The target is bacterial sorbitol-6-phosphate 2-dehydrogenase.

Target sequence: MGRGSALVVGVGPGLGAALVQRFAAGGLNVAMIARGAERLADIAAGMDADEGQVLPYPCDATDEAQVAAVFDAADAELGPVEAVVYNAGTFEPGGIRDISVATFERCWRVGCLGGFIVAREAARHMAPRGRGSLLFTGATAAWRGGAGFATLAVPKFGIRALSQSLARELGPEGVHVAHVVIDGRIGPPDGAADNDRLEPAAIAESYWQLHCQPPNAWTQELDLRPATERF

Starting nanobody, numbered sequentially along the chain: EVQLVESGGGLVQPGRSLTLSCAASGFTRGIVFMGWYRQAPGKQRELVAAIFGLLPYYADSVKGRFTISRDNAKNSIYLQMNSLRPEDTALYYCAALVQLRSIRLYWGQGTQVTVSS

This is the structural model for those sequences.
Amino acid sequence: MGRGSALVVGVGPGLGAALVQRFAAGGLNVAMIARGAERLADIAAGMDADEGQVLPYPCDATDEAQVAAVFDAADAELGPVEAVVYNAGTFEPGGIRDISVATFERCWRVGCLGGFIVAREAARHMAPRGRGSLLFTGATAAWRGGAGFATLAVPKFGIRALSQSLARELGPEGVHVAHVVIDGRIGPPDGAADNDRLEPAAIAESYWQLHCQPPNAWTQELDLRPATERF
Amino acid sequence: EVQLVESGGGLVQPGRSLTLSCAASGFTRGIVFMGWYRQAPGKQRELVAAIFGLLPYYADSVKGRFTISRDNAKNSIYLQMNSLRPEDTALYYCAALVQLRSIRLYWGQGTQVTVSS
């Protein structure tokens, strides 16, 4: 029996890297997925990965063909897909009269459409096997559209809506779908502990625990915030 | 430990071809990635081509001209470099990500490619 795999889409040096390390420490082989091939290799170098294998896969999550190819490659090389985390997003602040249509569409494609494309492939792999976890990284922008934050809020509301729809559709097929609302500032990688910020490794532990939940006690939506956060 | 040995560099005229090879030896079971970087004089090192699992990657500057391939039985990768240009002149390094307890990036000594009339 080989190991299963986790696919982390949206890997940067902060939360994404912590997610990769946590799922590998949990015994899954992990695909690190992001657009920048050289940056992915650099982020991988220096990680502790004693348990699961870690493999970088450059991929534009808004490109359906690239996403399908990466899922097929990860399944063949790292094992059956057991967990998928959609952690990608981009954001440009600005007022309605200043944000270009192209900027809005780009932020939506990365923050929302990519999540749909990745979720579709995740369902294709997990549902026939009757198991798997599909986890979406959200923010309080998924609940509240702040002035000047439309390019963040619209995709985040969309991801929240998608997560709710898929939880209802895929839950009966044995797939755990959850949305993680991150409320607060995420601290730097390997930075000093700070109760005013969320620590990347601490966030990643919560994602791992969601993956480990038994099907008779699933979480659909989880809020994370530092102890000092007013909300 | 892992050793990476490049070969195939040399002096060629513009428009010609070269094939670079890189053989990994030592503890090769932990290799999770192999690729080619290059560094031209006065420039930063850049990733040129790599194989991420089953999927090839190419930098925009070499797409359509360079082809990377892998022979897993020999723990080797190859870079077929066609239609060479003077701007391809660089020291070409083989690199590997090797996973043991931690993931580390290992480098070969490099092989010089010079494209000049």

Every structure and binding outcome here is computed rather than measured.

## Design 1: tryptophan at 52

For binding to the target, is the nanobody's p.Phe52Trp variant an upgrade or a downgrade?

Prediction: A large downgrade. Phe52, in the binder's CDR2 loop, rests against target Ala37, Pro56 and Pro58. Tryptophan keeps those partners and adds Ala41, so lost contacts are not the explanation. Its larger ring may simply fit less comfortably.

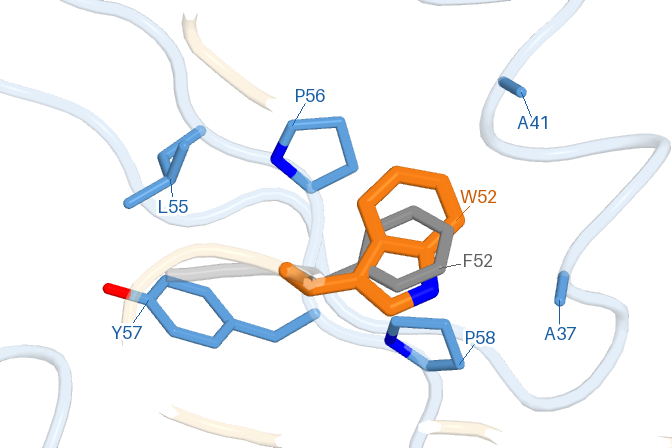
p.Phe52Trp, with the old side chain gray, the new one orange, and target residues including Ala37, Pro56 and Pro58 blue. These views use one predicted model apiece and draw its polar contacts as dashes; some don't hold up in repeat predictions, and the text doesn't count them.

## Design 2: tyrosine at 52

Does p.Phe52Tyr improve recognition of the target?

Prediction: No, recognition worsens sharply. Tyrosine adds only a hydroxyl, which may be unwelcome among the target's nonpolar Ala37, Pro56 and Pro58. That remains a guess, since this variant cannot be placed reliably on the target.

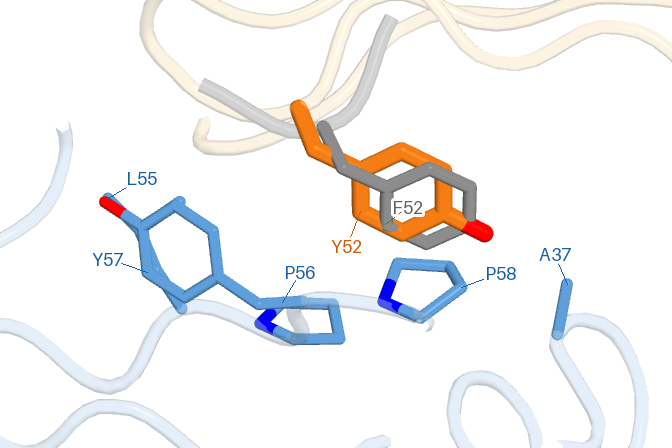
p.Phe52Tyr with target Ala37, Pro56 and Pro58.

## Design 3: isoleucine at 54

Suppose p.Leu54Ile is introduced. What happens to binding?

Prediction: It likely improves. In CDR2, Leu54 leans on target Glu77 and hydrogen-bonds to it through the backbone. Isoleucine keeps both interactions and also reaches Ala73, a turn away on the same helix, suggesting that its branching suits this surface. This becomes the working design.

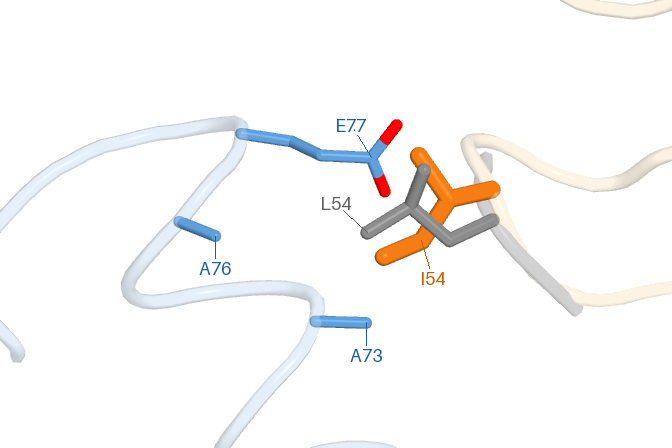
p.Leu54Ile with target Ala73, Ala76 and Glu77.

## Design 4: valine at 52

Is p.Phe52Val an upgrade or a downgrade for binding?

Prediction: A steep downgrade. No trustworthy bound arrangement emerges. Valine is hydrophobic, but probably too short to span target Ala37, Pro56 and Pro58 as phenylalanine does.

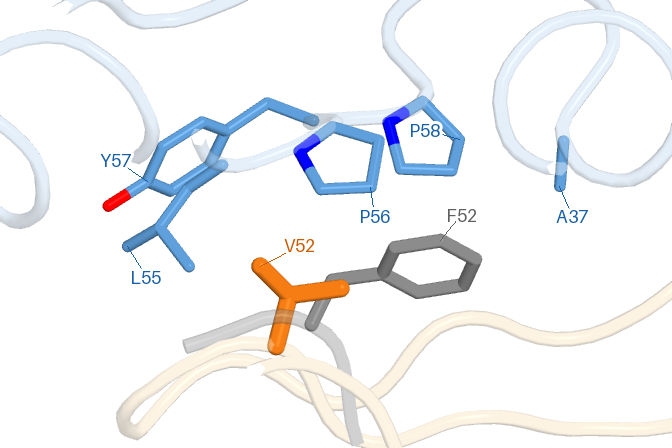
p.Phe52Val with target Ala37, Pro56 and Pro58.

## Design 5: positions 32 and 53

Do p.Val32Thr and p.Gly53Asn together improve recognition?

Prediction: No, it becomes much worse. In CDR1, Val32 touches target Gln53 and Leu55, while threonine retains only Leu55. In CDR2, asparagine presses against target Leu55 and Glu77, which glycine only grazes. Binder Gln99 gains contact with target Ala49, but binder Ile54 loses its hydrogen bond to Glu77. Crowding at position 53 is plausible, though neither mutation is tested alone.

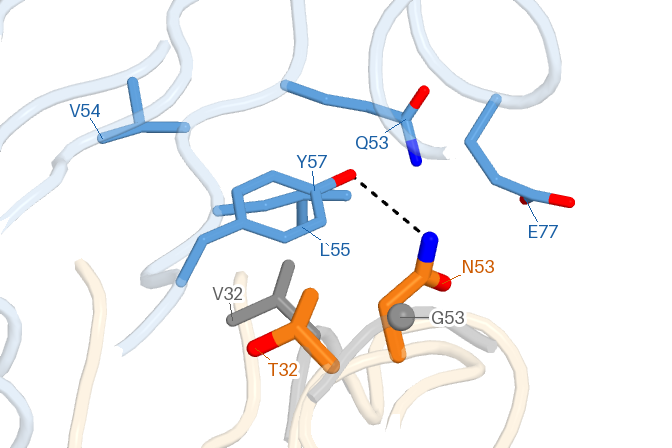
p.Val32Thr and p.Gly53Asn with target Gln53, Leu55 and Glu77.

## Design 6: aspartate at 29

Suppose the binder carries p.Arg29Asp. How does binding respond?

Prediction: Probably with little change. The mutation reverses a charge in CDR1, but neither residue makes lasting contact with the target. The working design keeps Arg29.

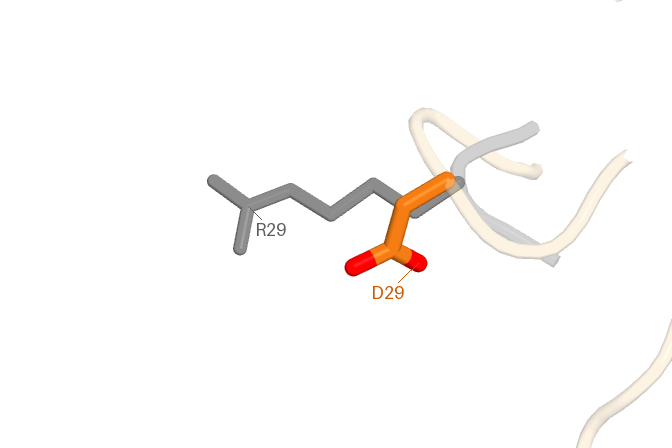
p.Arg29Asp, with no target residue near enough to draw.

## Design 7: asparagine at 54

For binding, is p.Ile54Asn a step up or down?

Prediction: A step down. Asparagine still touches target Glu77 but loses the backbone hydrogen bond to it, along with the Ala73 contact. A polar amide seems a poorer match for this helix face, and Ile54 stays.

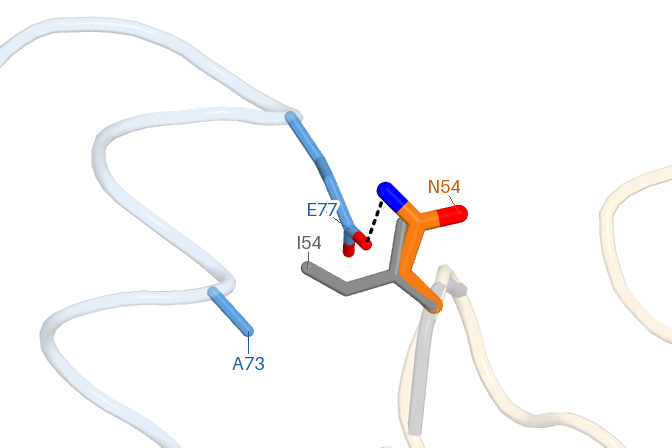
p.Ile54Asn with target Ala73 and Glu77.

## Design 8: positions 52 and 55

Does pairing p.Phe52His with p.Leu55Ile improve recognition?

Prediction: No, recognition falls markedly, and the binder sits differently. Histidine trades phenylalanine's nonpolar packing for hydrogen bonds to target Glu77 and the Pro56 backbone, plus contact with target Tyr57. Binder residue 55 shifts from target Tyr57, Val70 and Ala73 to Ala69 and Ala73. The new bonds apparently cannot replace the old fit, though the blame cannot be divided between the mutations.

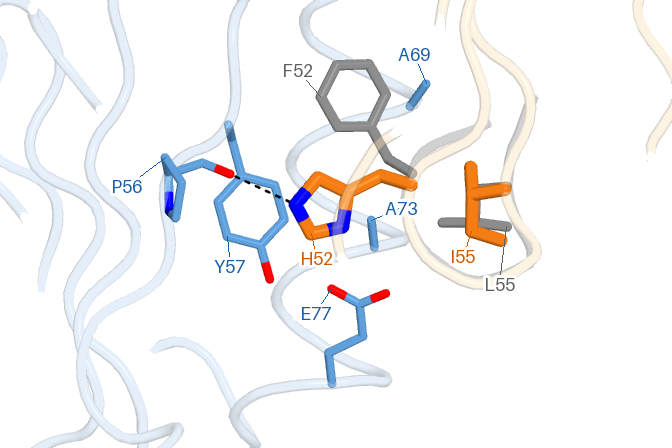
p.Phe52His and p.Leu55Ile, the old binder overlaid on the new pose, with target Pro56, Tyr57, Ala69, Ala73 and Glu77.

## Design 9: arginine at 105

What happens to binding if p.Leu105Arg is introduced?

Prediction: It likely strengthens. Leu105, in CDR3, only brushes target Ala45. Arginine lies against target Asp42 and Ala45, forms a salt bridge with Asp42 and hydrogen-bonds to the Ala41 backbone. Binder Val32, Phe33 and Gln99 also gain contacts with target Pro56, Ala41 and Ala49, respectively. Either reach or charge could be helping along this acidic helix. Arg105 joins the working design.

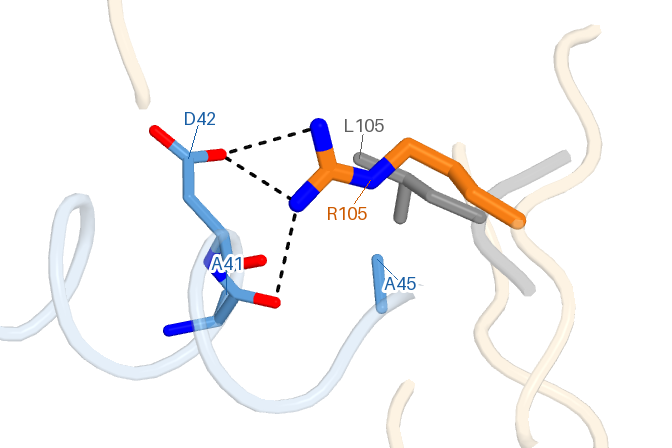
p.Leu105Arg with target Ala41, Asp42 and Ala45.

## Design 10: revisiting 29

With Arg105 in place, is p.Arg29Asp an upgrade or a downgrade?

Prediction: Neither; a sideways move. Arginine and aspartate again find no stable partner on the target, and the mutation is left out.

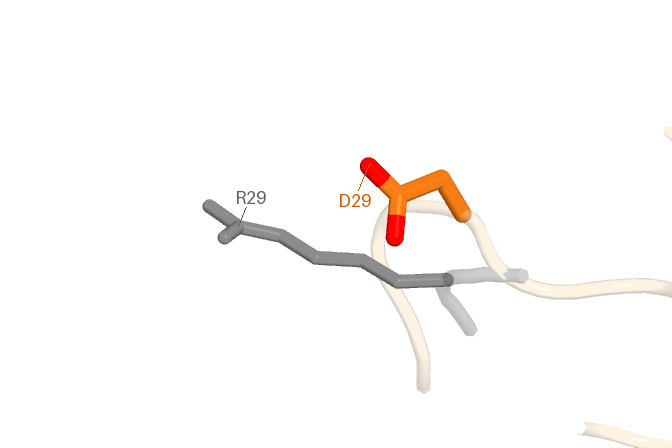
p.Arg29Asp, with no target residue within drawing range.

## Design 11: positions 100 and 105

Do p.Leu100Ser and p.Arg105Phe confer better recognition?

Prediction: No; recognition is about the same. CDR3 position 100 skims target Ala49 and Asp50 as leucine, and just Ala49 as serine. Phe105 gives up arginine's salt bridge and hydrogen bond but rests on target Ala41 and Ala45, while binder Phe33 loses Ala41. Nonpolar packing may compensate for the lost polar bonds. Neither mutation is kept.

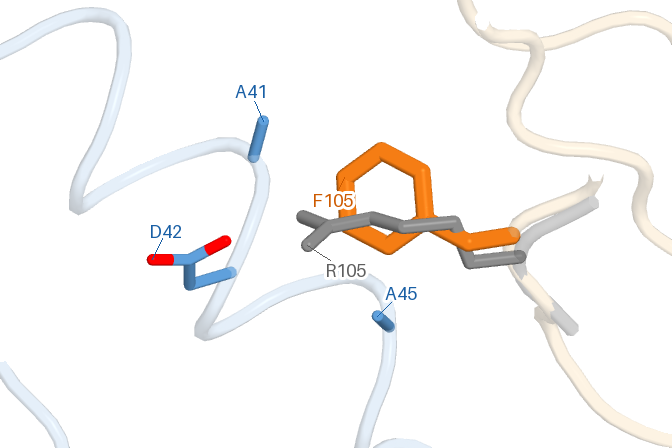
p.Arg105Phe with target Ala41, Asp42 and Ala45.

## Design 12: histidine at 102

Suppose p.Ser102His is introduced. What becomes of binding?

Prediction: Probably little changes. Ser102, in CDR3, lightly touches the target loop from Met47 to Ala49. Histidine settles against Asp48, but that contact appears to add little, so serine stays.

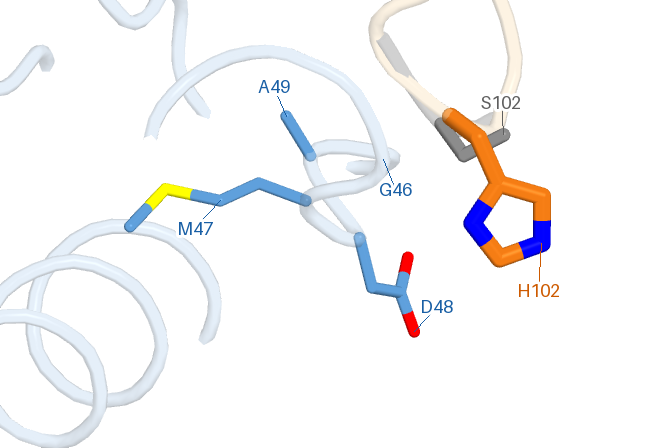
p.Ser102His with target Gly46, Met47, Asp48 and Ala49.

## Design 13: threonine at 101

Is p.Arg101Thr an upgrade or a downgrade for binding?

Prediction: Neither. In CDR3, Arg101 pairs its backbone with those of target Ala49 and Asp50, and forms a salt bridge with Asp50. Threonine keeps only the Ala49 bond and packing against Asp50, which suggests the charge pair is dispensable. The working design is unchanged.

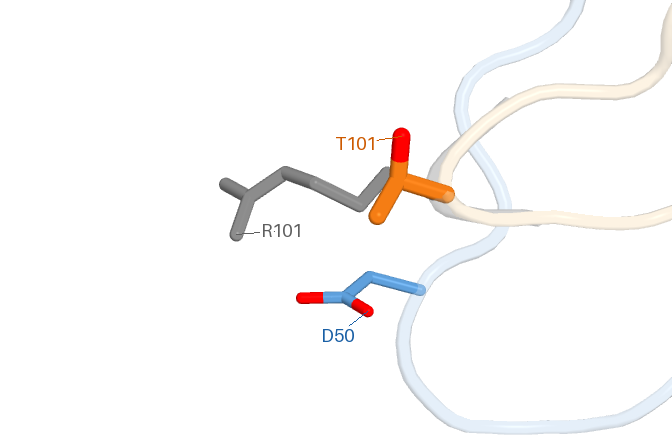
p.Arg101Thr with target Asp50.

## Design 14: positions 57 and 105

Does combining p.Tyr57Trp and p.Arg105Met improve recognition?

Prediction: No; it holds roughly steady. In CDR2, tryptophan keeps tyrosine's contact with target Ala37 and adds Pro58. Methionine loses arginine's polar bonds and only grazes target Ala41 and Ala45. Binder Val32 also swaps target Pro56 for Gln53, and binder Arg101 loses its backbone bond to Asp50. Gains and losses may cancel, and the pair is set aside.

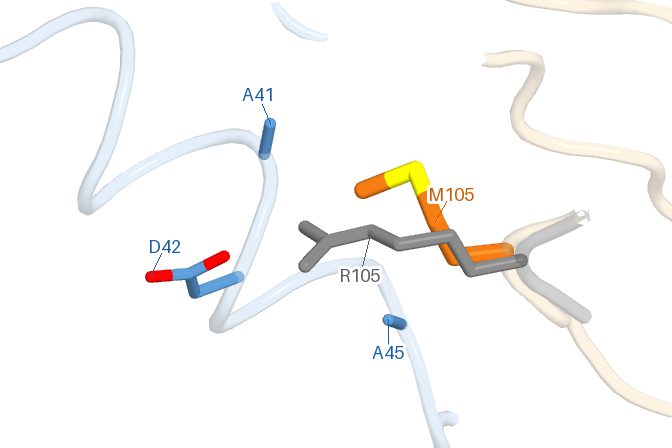
p.Arg105Met with target Ala41, Asp42 and Ala45.

## Design 15: positions 33 and 57

Suppose p.Phe33Ala and p.Tyr57Trp arrive together. What happens to binding?

Prediction: It likely improves. Trp57 again extends from target Ala37 to Pro58, while shrinking CDR1 residue 33 removes its contact with target Ala41. Binder Val32 and Leu97 lose target Pro56 and Ala45, respectively, and Arg105 loses its hydrogen bond to Ala41. A broad ring against proline may help, but the contacts do not fully explain the gain, and neither mutation can claim it alone. Both enter the working design.

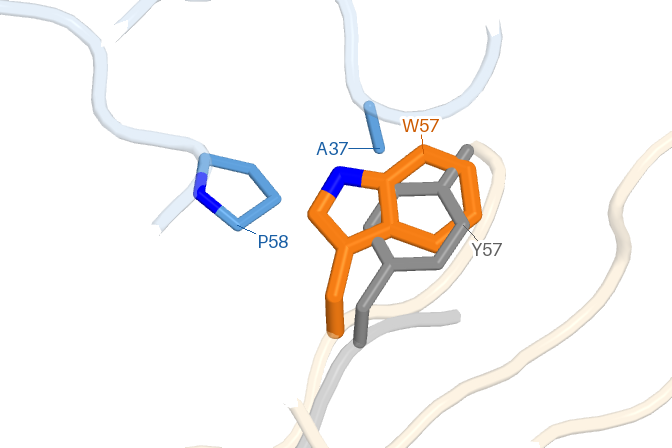
p.Tyr57Trp with target Ala37 and Pro58.

## Design 16: methionine at 105

On its own, is p.Arg105Met an upgrade or a downgrade?

Prediction: A sideways move. Methionine exchanges the salt bridge with target Asp42 for packing against Ala41, and binder Leu97 regains target Ala45. Positive charge therefore seems optional here, though Arg105 stays.

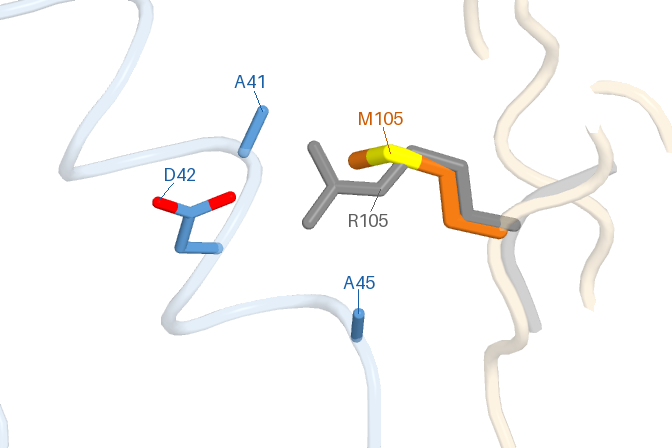
p.Arg105Met beside target Ala41, Asp42 and Ala45.

## What this target wants

The best design carries p.Phe33Ala, p.Leu54Ile, p.Tyr57Trp and p.Leu105Arg. Its predicted binding is far better than the starting nanobody's, and its interface is modelled with confidence.

Best sequence: EVQLVESGGGLVQPGRSLTLSCAASGFTRGIVAMGWYRQAPGKQRELVAAIFGILPWYADSVKGRFTISRDNAKNSIYLQMNSLRPEDTALYYCAALVQLRSIRRYWGQGTQVTVSS

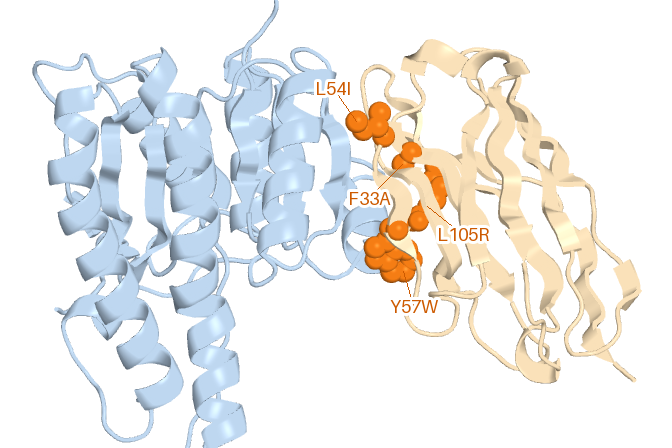
The final complex, with the target pale blue, the binder pale orange and side chains that differ from the start as orange spheres.

In CDR2, the predictions favor closely fitted hydrophobic side chains: phenylalanine at 52 against target Ala37, Pro56 and Pro58, and isoleucine at 54 against Ala73 and Glu77. Binder Leu55 covers target Tyr57, Val70 and Ala73. Tryptophan at binder position 57 is favored together with alanine at 33. Framework residues Tyr37 and Leu47, never varied, meet target Glu38.

CDR3 holds the target largely by its backbone. Binder Gln99 hydrogen-bonds to target Ala49, Gly52 and Val54, and the backbone of binder Ile103 pairs with Gly46 and Met47, though neither position is tested. At 105, arginine is favored over leucine, but methionine does about as well, as does phenylalanine alongside Ser100, so reach may matter more than charge.

The predictions argue against replacing Phe52, putting polar asparagine at 54, or combining Thr32 with Asn53. They show little to gain from the substitutions tried at binder positions 29, 101 and 102.